User: The target is the probable glucosyltransferase EpsF homolog from Geomicrobium, possibly one domain of it.

Target sequence: MILVVLGTQELPFTRLLEQVNNLKEKGVIEEEIIVQNGHTPADQFAHLNATPFFSYDEMSELYDQASVIISHGGTGSLITGIKKNKPVIAVARLSQHGEHNDDHQTEIVAQFKETEHIIASDSLEEDIKRAFAGFKPAPYESGQTQIITMIRNYINNI

Starting minibinder: QIQAIIDGGRLFLDAVRRYGDEEEVRQAESSVARIESALRAGNRREARDLLAQFLADSAQNEAIAFNVREPLRKLIREQEEANQ

Co-folded model of the target and the binder:
Amino acid sequence: MILVVLGTQELPFTRLLEQVNNLKEKGVIEEEIIVQNGHTPADQFAHLNATPFFSYDEMSELYDQASVIISHGGTGSLITGIKKNKPVIAVARLSQHGEHNDDHQTEIVAQFKETEHIIASDSLEEDIKRAFAGFKPAPYESGQTQIITMIRNYINNI
Amino acid sequence: QIQAIIDGGRLFLDAVRRYGDEEEVRQAESSVARIESALRAGNRREARDLLAQFLADSAQNEAIAFNVREPLRKLIREQEEANQ
């Protein structure tokens, strides 16, 4: 099963749904596709099984079932897949396409690509093939302990 | 001292607005308003304690924690340079 995650951004990410739907129609994708489409209308896409929002437990189960995750460049969505040792293909929302107010997702995607945690999408068809060929994310080390230490130091030096 | 409270509060508020959900944003805006009120009243210790709570609470969200690391590191370096 392929899980597609668009997040909670109110601006549409139709470009990604079009690409995934077309790859399924062409037979490039043979797997079942489940889409968390958020605020992006998906009814026009015949090959997608879309639900706007899932509960936390439902999303966790879908991540566990997925063989490959295709996600927008939201930090939370990417980290969830990385921590479950799933191949994640990240497709950044772009301001030029009206998908986000800025291009910050490109920076997020670049950071996780540099550390070898995800596949930063260039060509979705080829990226899907690489994911199924056995892409393994690098181990993820949570930064929460580090950030708490940094906060404590910042506060103590006021 | 006051500038450090303002800078830390603004950094994390911006991060919560960008990466948090609506409830987190409402809580962050309330927290910053309380910090600002304490500063206007001259209650610097209260403002510092409110800041500490706000920053720690916000960092429980892993997306916020991830995205504030480098900006906070820069802010810490600037604070250290100012204290030389």
């Amino acid at each position: 099963m392929i899980l597609v995650v668009l997040g909670t951004q109110e601006l549409p990410f139709t470009r990604l749904l079009e690409q995934v739907n077309n790859l399924k129609e062409k037979g490039v994708i043979e797997e079942e596709i489940i889409v968390q489409n958020g605020h992006t209308p998906a009814d026009q896409f015949a090959h997608l099984n879309a639900t706007p929002f899932f509960s936390y437990d439902e999303m966790s189960e879908l991540y566990d079932q997925a063989s490959v995750i295709i996600s927008h460049g939201g930090t939370g969505s990417l980290i969830t897949g990385i921590k479950k040792n799933k191949p994640v293909i990240a497709v950044a929302r772009l301001s030029q396409h009206g998908e986000h107010n800025d291009d910050h997702q490109t920076e997020i995607v670049a950071q996780f690509k540099e550390t070898e945690h995800i596949i930063a999408s260039d060509s979705l068809e080829e990226d899907i093939k690489r994911a199924f060929a056995g892409f393994k994310p690098a181990p993820y080390e949570s930064g929460q302990t580090q950030i708490i230490t940094m906060i404590r130091n910042y506060i103590n030096n006021i | 001292q006051i500038q450090a409270i303002i800078d830390g509060g603004r950094l994390f508020l911006d991060a919560v607005r960008r990466y948090g959900d609506e409830e987190e944003v409402r809580q962050a805006e309330s927290s910053v308003a309380r910090i600002e009120s304490a500063l206007r009243a001259g209650n610097r210790r209260e403002a510092r304690d409110l800041l500490a709570q706000f920053l720690a609470d916000s960092a429980q969200n892993e997306a916020i924690a991830f995205n504030v690391r480098e900006p906070l590191r820069k802010l810490i370096r600037e604070q250290e340079e100012a204290n030389q």

Advisor: All structures and binding effects discussed here are computed, not measured.

User: What does Ala52Gly + Leu72Phe do to the binder? Ala52 in helix 3 touches target Ile155, and Leu72 in helix 4 meets target Met150, Ile151 and Tyr154.

Advisor: The mutant is predicted to be harmless, so the starting design remains the baseline. Phe72 also reaches target Ile147, while Gly52 barely grazes the surface. Gain and loss may cancel.

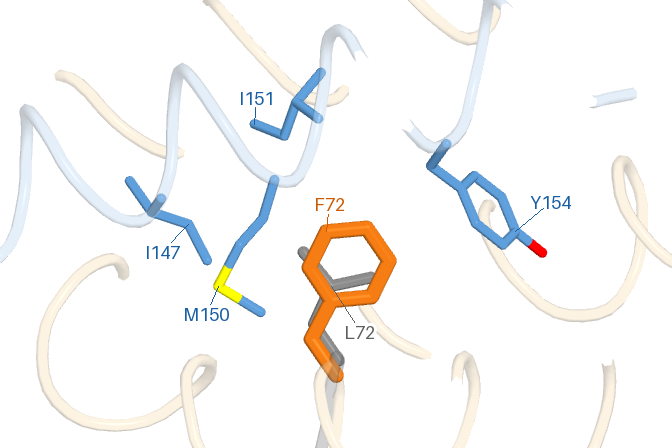
Leu72Phe beside target Ile147, Met150, Ile151 and Tyr154, with the old side chain gray, the new orange and the target blue. In every panel, a dashed line is a polar contact in that particular model; a bond that most other predictions lack is treated as absent in the text.

User: And Gln60Ser + Glu62Ile + Ile76Ala? In helix 3, Gln60's backbone hydrogen-bonds to target Gln144. In helix 4, Glu62 forms a salt bridge with target Lys83 and hydrogen bonds with Tyr140 and Ser142, while Ile76 touches target Met150 and Tyr154.

Advisor: These substitutions are predicted to diminish binding. The binder cannot be placed reliably, so losing the salt bridge is only a possible cause.

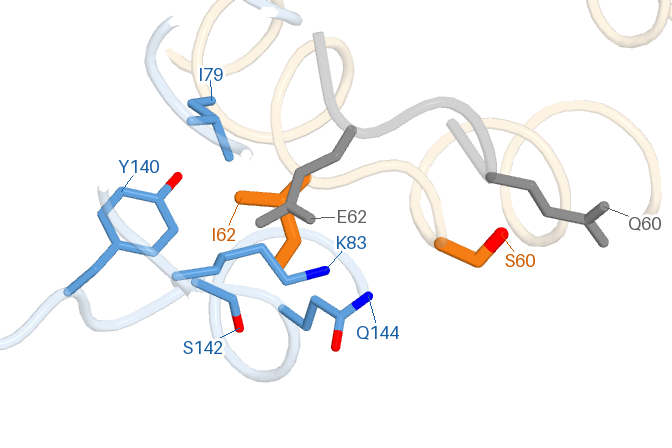
Glu62Ile and Gln60Ser near target Lys83, Tyr140, Ser142 and Gln144.

User: What about Ala4Glu + Arg73Met? Ala4 in helix 1 touches target Ile158 and makes a backbone hydrogen bond to Tyr154; Arg73 in helix 4 rests on target Met150.

Advisor: Binding is predicted to stay about level. Both replacements keep those contacts, which apparently need no particular charge.

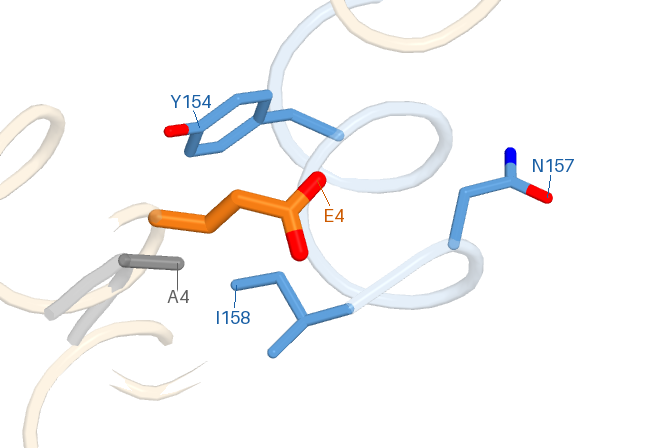
Ala4Glu near target Tyr154, Asn157 and Ile158.

User: How about Ala4Gln + Phe66Tyr + Ile76Tyr? Ala4 and Ile76 sit as before, and Phe66 in helix 4 lies against target Thr75 and Phe112.

Advisor: This combination is predicted to be harmless. Gln4 loses target Ile158, Tyr66 trades Thr75 for Tyr140, and Tyr76 leaves Met150 for Asn153 and Asn157. Contacts seem to be exchanged without net gain.

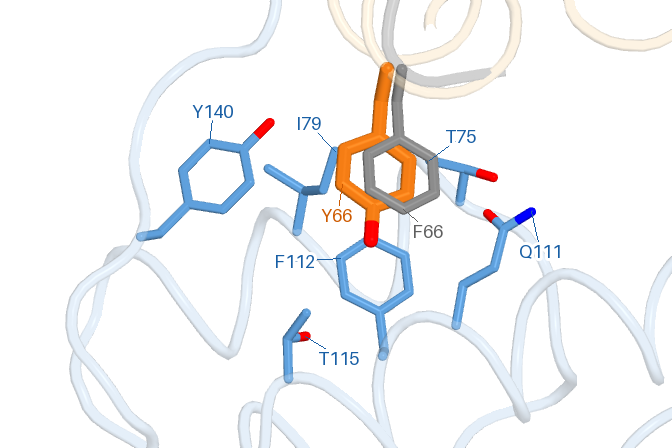
Phe66Tyr near target Thr75, Phe112 and Tyr140.

User: Arg48 in helix 3 touches target Ile155 and Ile158, hydrogen-bonding to the former's backbone. What happens with Arg48Val + Phe66Met, which also replaces the ring against target Thr75 and Phe112?

Advisor: Little change in binding is predicted. Val48 hardly reaches the target and Met66 keeps only Phe112, suggesting that both positions are forgiving.

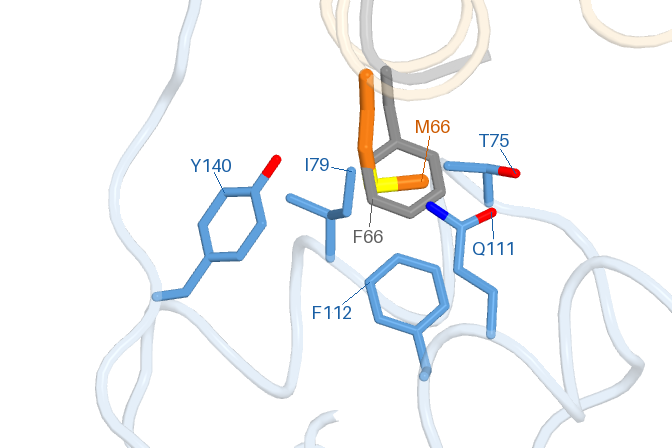
Phe66Met near target Thr75 and Phe112.

User: What of Asn67His + Leu72Phe + Ile76Tyr, all in helix 4? Asn67 hydrogen-bonds to target Thr75, while Leu72 and Ile76 both meet target Met150 and Tyr154.

Advisor: This mutant is predicted to boost binding greatly and becomes the baseline. His67 keeps the hydrogen bond and adds packing against target Thr75 and Ile108. Phe72 retains leucine's partners, and Tyr76 lies against target Asn153 and Tyr154. Both appeared in neutral mutants, which points toward histidine, though the substitutions may cooperate.

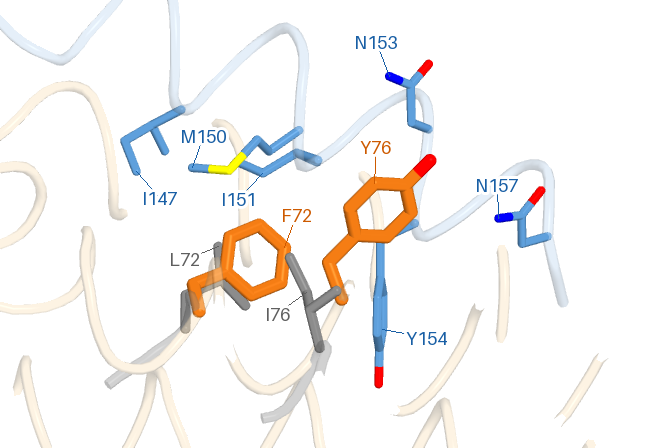
Leu72Phe and Ile76Tyr beside target Met150, Ile151, Asn153 and Tyr154.

User: And Arg18Asn + Arg48Met? Arg18 in helix 1 pairs with target Asp102 and touches His104; Arg48 meets target Ile155 and Ile158.

Advisor: The pair is predicted to be harmless and is not kept. Met48 preserves the packing without the hydrogen bond, and Asn18 makes no lasting contact, so this salt bridge looks dispensable.

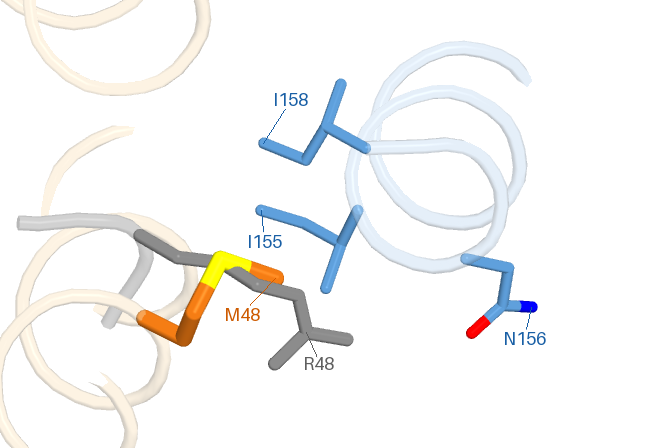
Arg48Met beside target Ile155 and Ile158.

User: How does Ala4Gln + Glu62Asp fare? Ala4 meets target Tyr154 and Ile158; Glu62 contacts target Ile79, Lys83, Ser142 and Gln144.

Advisor: It is predicted to be helpful, giving a new baseline. Asp62 keeps the salt bridge to target Lys83 and hydrogen-bonds to Gln144 instead of Ser142. Gln4 loses target Ile158, while Tyr76 gains Met150. The shorter acid may fit better, but its effect is not isolated.

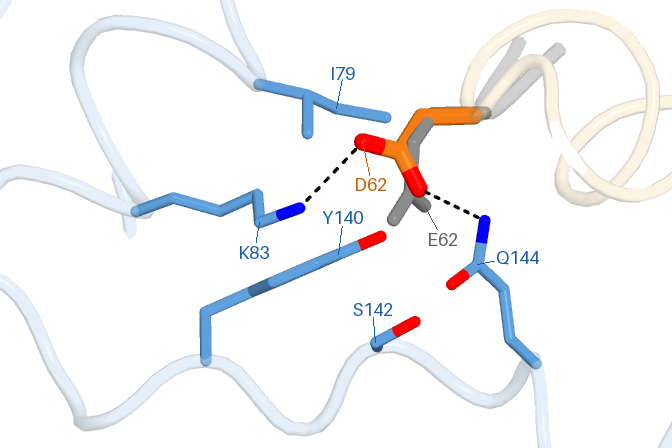
Glu62Asp near target Ile79, Lys83, Ser142 and Gln144.

User: Leu51 and Ala52 in helix 3 both touch target Ile155. What does Leu51Tyr + Ala52Ile do?

Advisor: A harmful effect is predicted. Both keep that contact and Ile52 adds target Ile151, but the binder's helix 1 loses contacts with target Ile151, Tyr154 and Ile158. The added bulk may displace it.

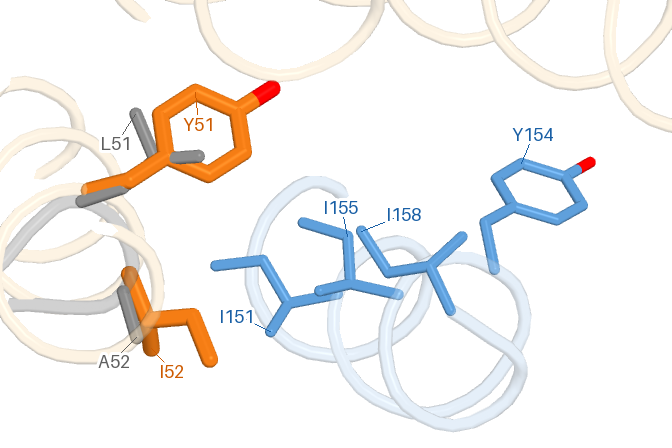
Ala52Ile and Leu51Tyr near target Ile151 and Ile155.

User: What about His67Gln + Phe72Met? His67 sits against target Thr75 and Ile108, and Phe72 against target Ile147, Met150, Ile151 and Tyr154.

Advisor: This is predicted to diminish binding sharply. Gln67 loses the hydrogen bond and barely reaches the target, and Met72 loses target Ile151. Flexible chains may fill these sites less well than the rings.

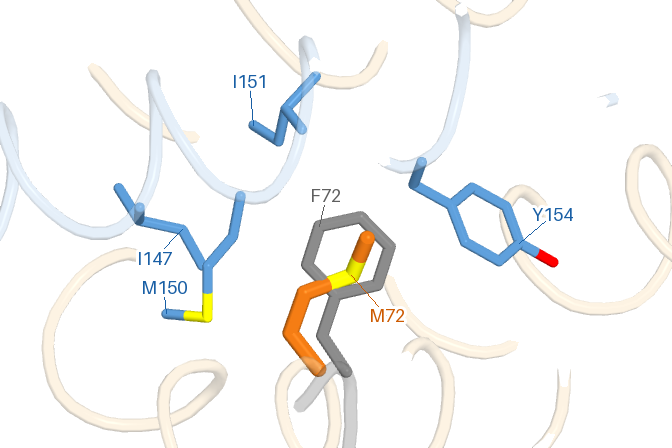
Phe72Met beside target Ile147, Met150, Ile151 and Tyr154.

User: And Arg18Met + Gln60Asn + Gln79Ile? Arg18 pairs with target Asp102, and Gln60's backbone bonds to target Gln144. Gln79 in helix 4 touches target Asn157 and hydrogen-bonds to Tyr154's backbone.

Advisor: The mutant is predicted to be very harmful, though it yields no dependable pose. Since Arg18 was replaceable earlier, suspicion falls on the glutamines; isoleucine cannot supply Gln79's side-chain hydrogen bond.

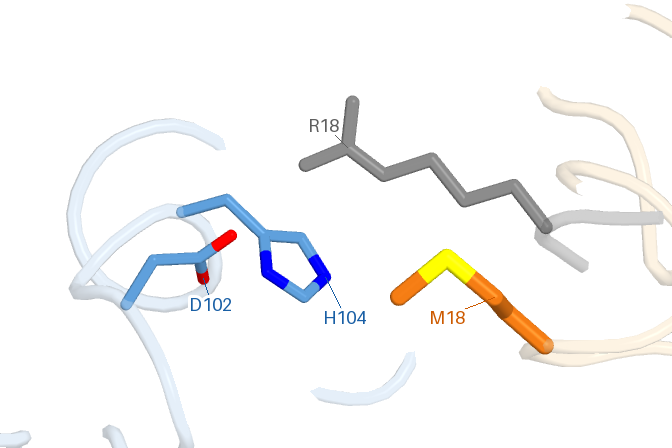
Arg18Met, overlaid on the baseline's pose, near target Asp102 and His104.

User: What happens with Gly8Ile + Tyr19Leu + Phe66Tyr? In helix 1, Gly8 grazes target Tyr154 and Tyr19 rests on His104. Phe66 meets target Thr75, Ile79 and Phe112.

Advisor: Binding is predicted to diminish greatly, again with the binder's placement uncertain. Tyr66 was tolerated earlier, so crowding at position 8 or losing Tyr19's ring seems likelier to be responsible.

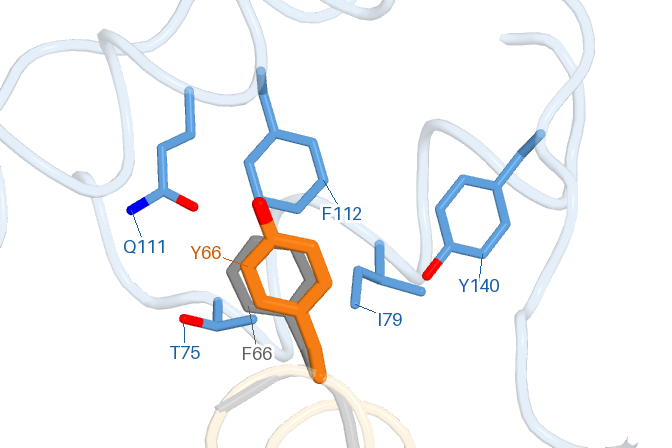
Phe66Tyr, overlaid on the baseline's pose, near target Thr75, Ile79 and Phe112.

User: How about Gln4Glu + Ala59Ile? Gln4 and helix 3's Ala59 make backbone hydrogen bonds to target Tyr154 and Gln144, respectively.

Advisor: These substitutions are predicted to boost binding and enter the baseline. Both bonds persist, Glu4 touches target Ile158, and Ile59 nestles against target Ile147, Ile148 and Ile151. Covering that hydrophobic patch probably matters more, since Glu4 featured in a neutral mutant.

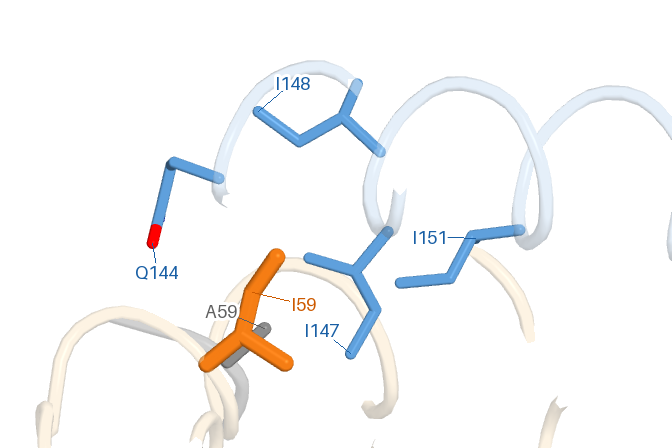
Ala59Ile beside target Gln144, Ile147, Ile148 and Ile151.

User: And Leu51Ile + Gln79Glu? Leu51 touches target Ile155, while Gln79 meets target Asn157 and bonds to Tyr154's backbone.

Advisor: This pair is predicted to be very harmful. Ile51 scarcely reaches target Ile155, and Glu79 keeps only its packing on Tyr154. Glutamate cannot donate a hydrogen bond to a backbone carbonyl, which may explain part of the loss.

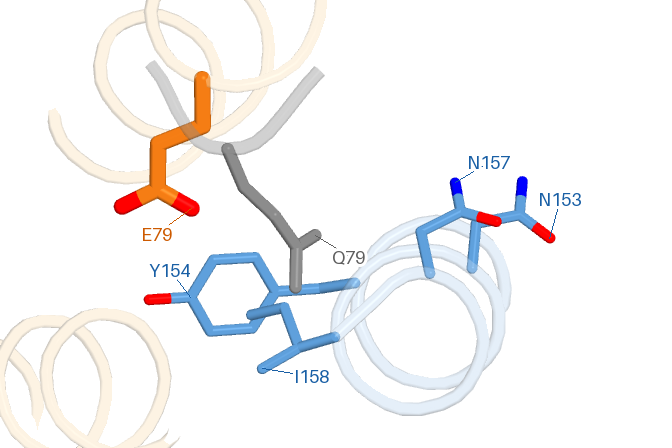
Gln79Glu near target Tyr154 and Asn157.

User: What of Arg48His + Ile59Val? Arg48 touches target Ile155 and Ile158, and Ile59 covers target Ile147, Ile148 and Ile151.

Advisor: The mutant is predicted to diminish binding. His48 keeps the packing and bonds to target Ile155's backbone, but Val59 no longer reaches Ile148. With position 48 tolerant so far, the shorter valine is the likelier cause.

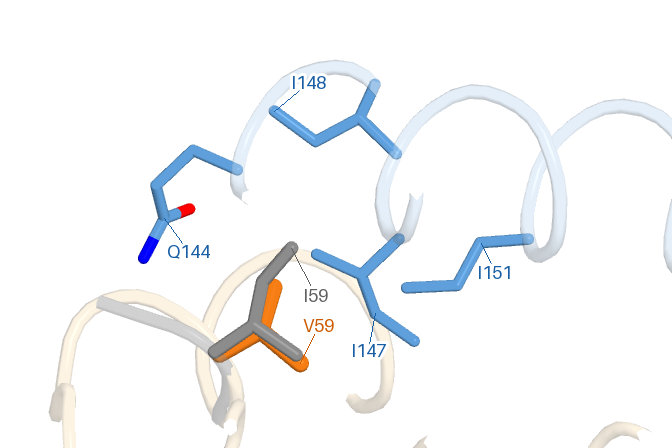
Ile59Val beside target Ile147, Ile148 and Ile151.

User: And Glu4Tyr + Ala52Val + Ala63Glu? Glu4 meets target Tyr154 and Ile158, Ala52 touches target Ile155, and Ala63 in helix 4 touches target Thr75.

Advisor: A strongly harmful effect is predicted. Tyr4 adds packing on target Tyr154, Val52 keeps Ile155 and Glu63 reaches Gly76, while Ile59 loses target Ile151. Crowding is possible, but the contacts do not clearly explain so large a drop.

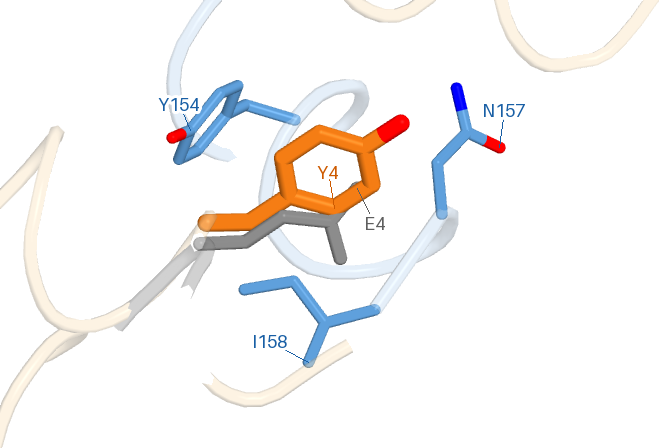
Glu4Tyr near target Tyr154, Asn157 and Ile158.

User: Which design comes out best, and what does this target want?

Advisor: The best carries Ala4Glu + Ala59Ile + Glu62Asp + Asn67His + Leu72Phe + Ile76Tyr and is predicted to bind far better than the start, with a confidently modelled interface.

Final sequence: QIQEIIDGGRLFLDAVRRYGDEEEVRQAESSVARIESALRAGNRREARDLLAQFLADSIQNDAIAFHVREPFRKLYREQEEANQ

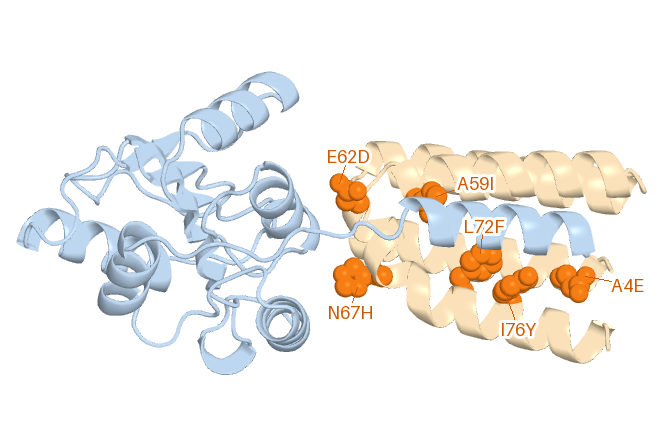
The final complex, with the target pale blue, the binder pale orange and substituted side chains as orange spheres.

The predictions favor hydrophobic coverage of the target helix bearing Ile147, Ile151, Tyr154 and Ile155, through binder Leu51, Ile59, Phe72 and Tyr76. They also favor polar partners at specific sites: binder His67 against target Thr75 and Ile108, a short acid at 62 facing target Lys83, and Gln79 bonding to target Tyr154's backbone. Binder positions 18, 48, 66 and 73 appear more tolerant.

The predictions disfavor bulk at binder positions 8, 52 and 63, shortening Ile59, and replacing Tyr19, Leu51, Gln60, His67 or Gln79. Because substitutions always come in groups, each of these individual preferences remains an inference.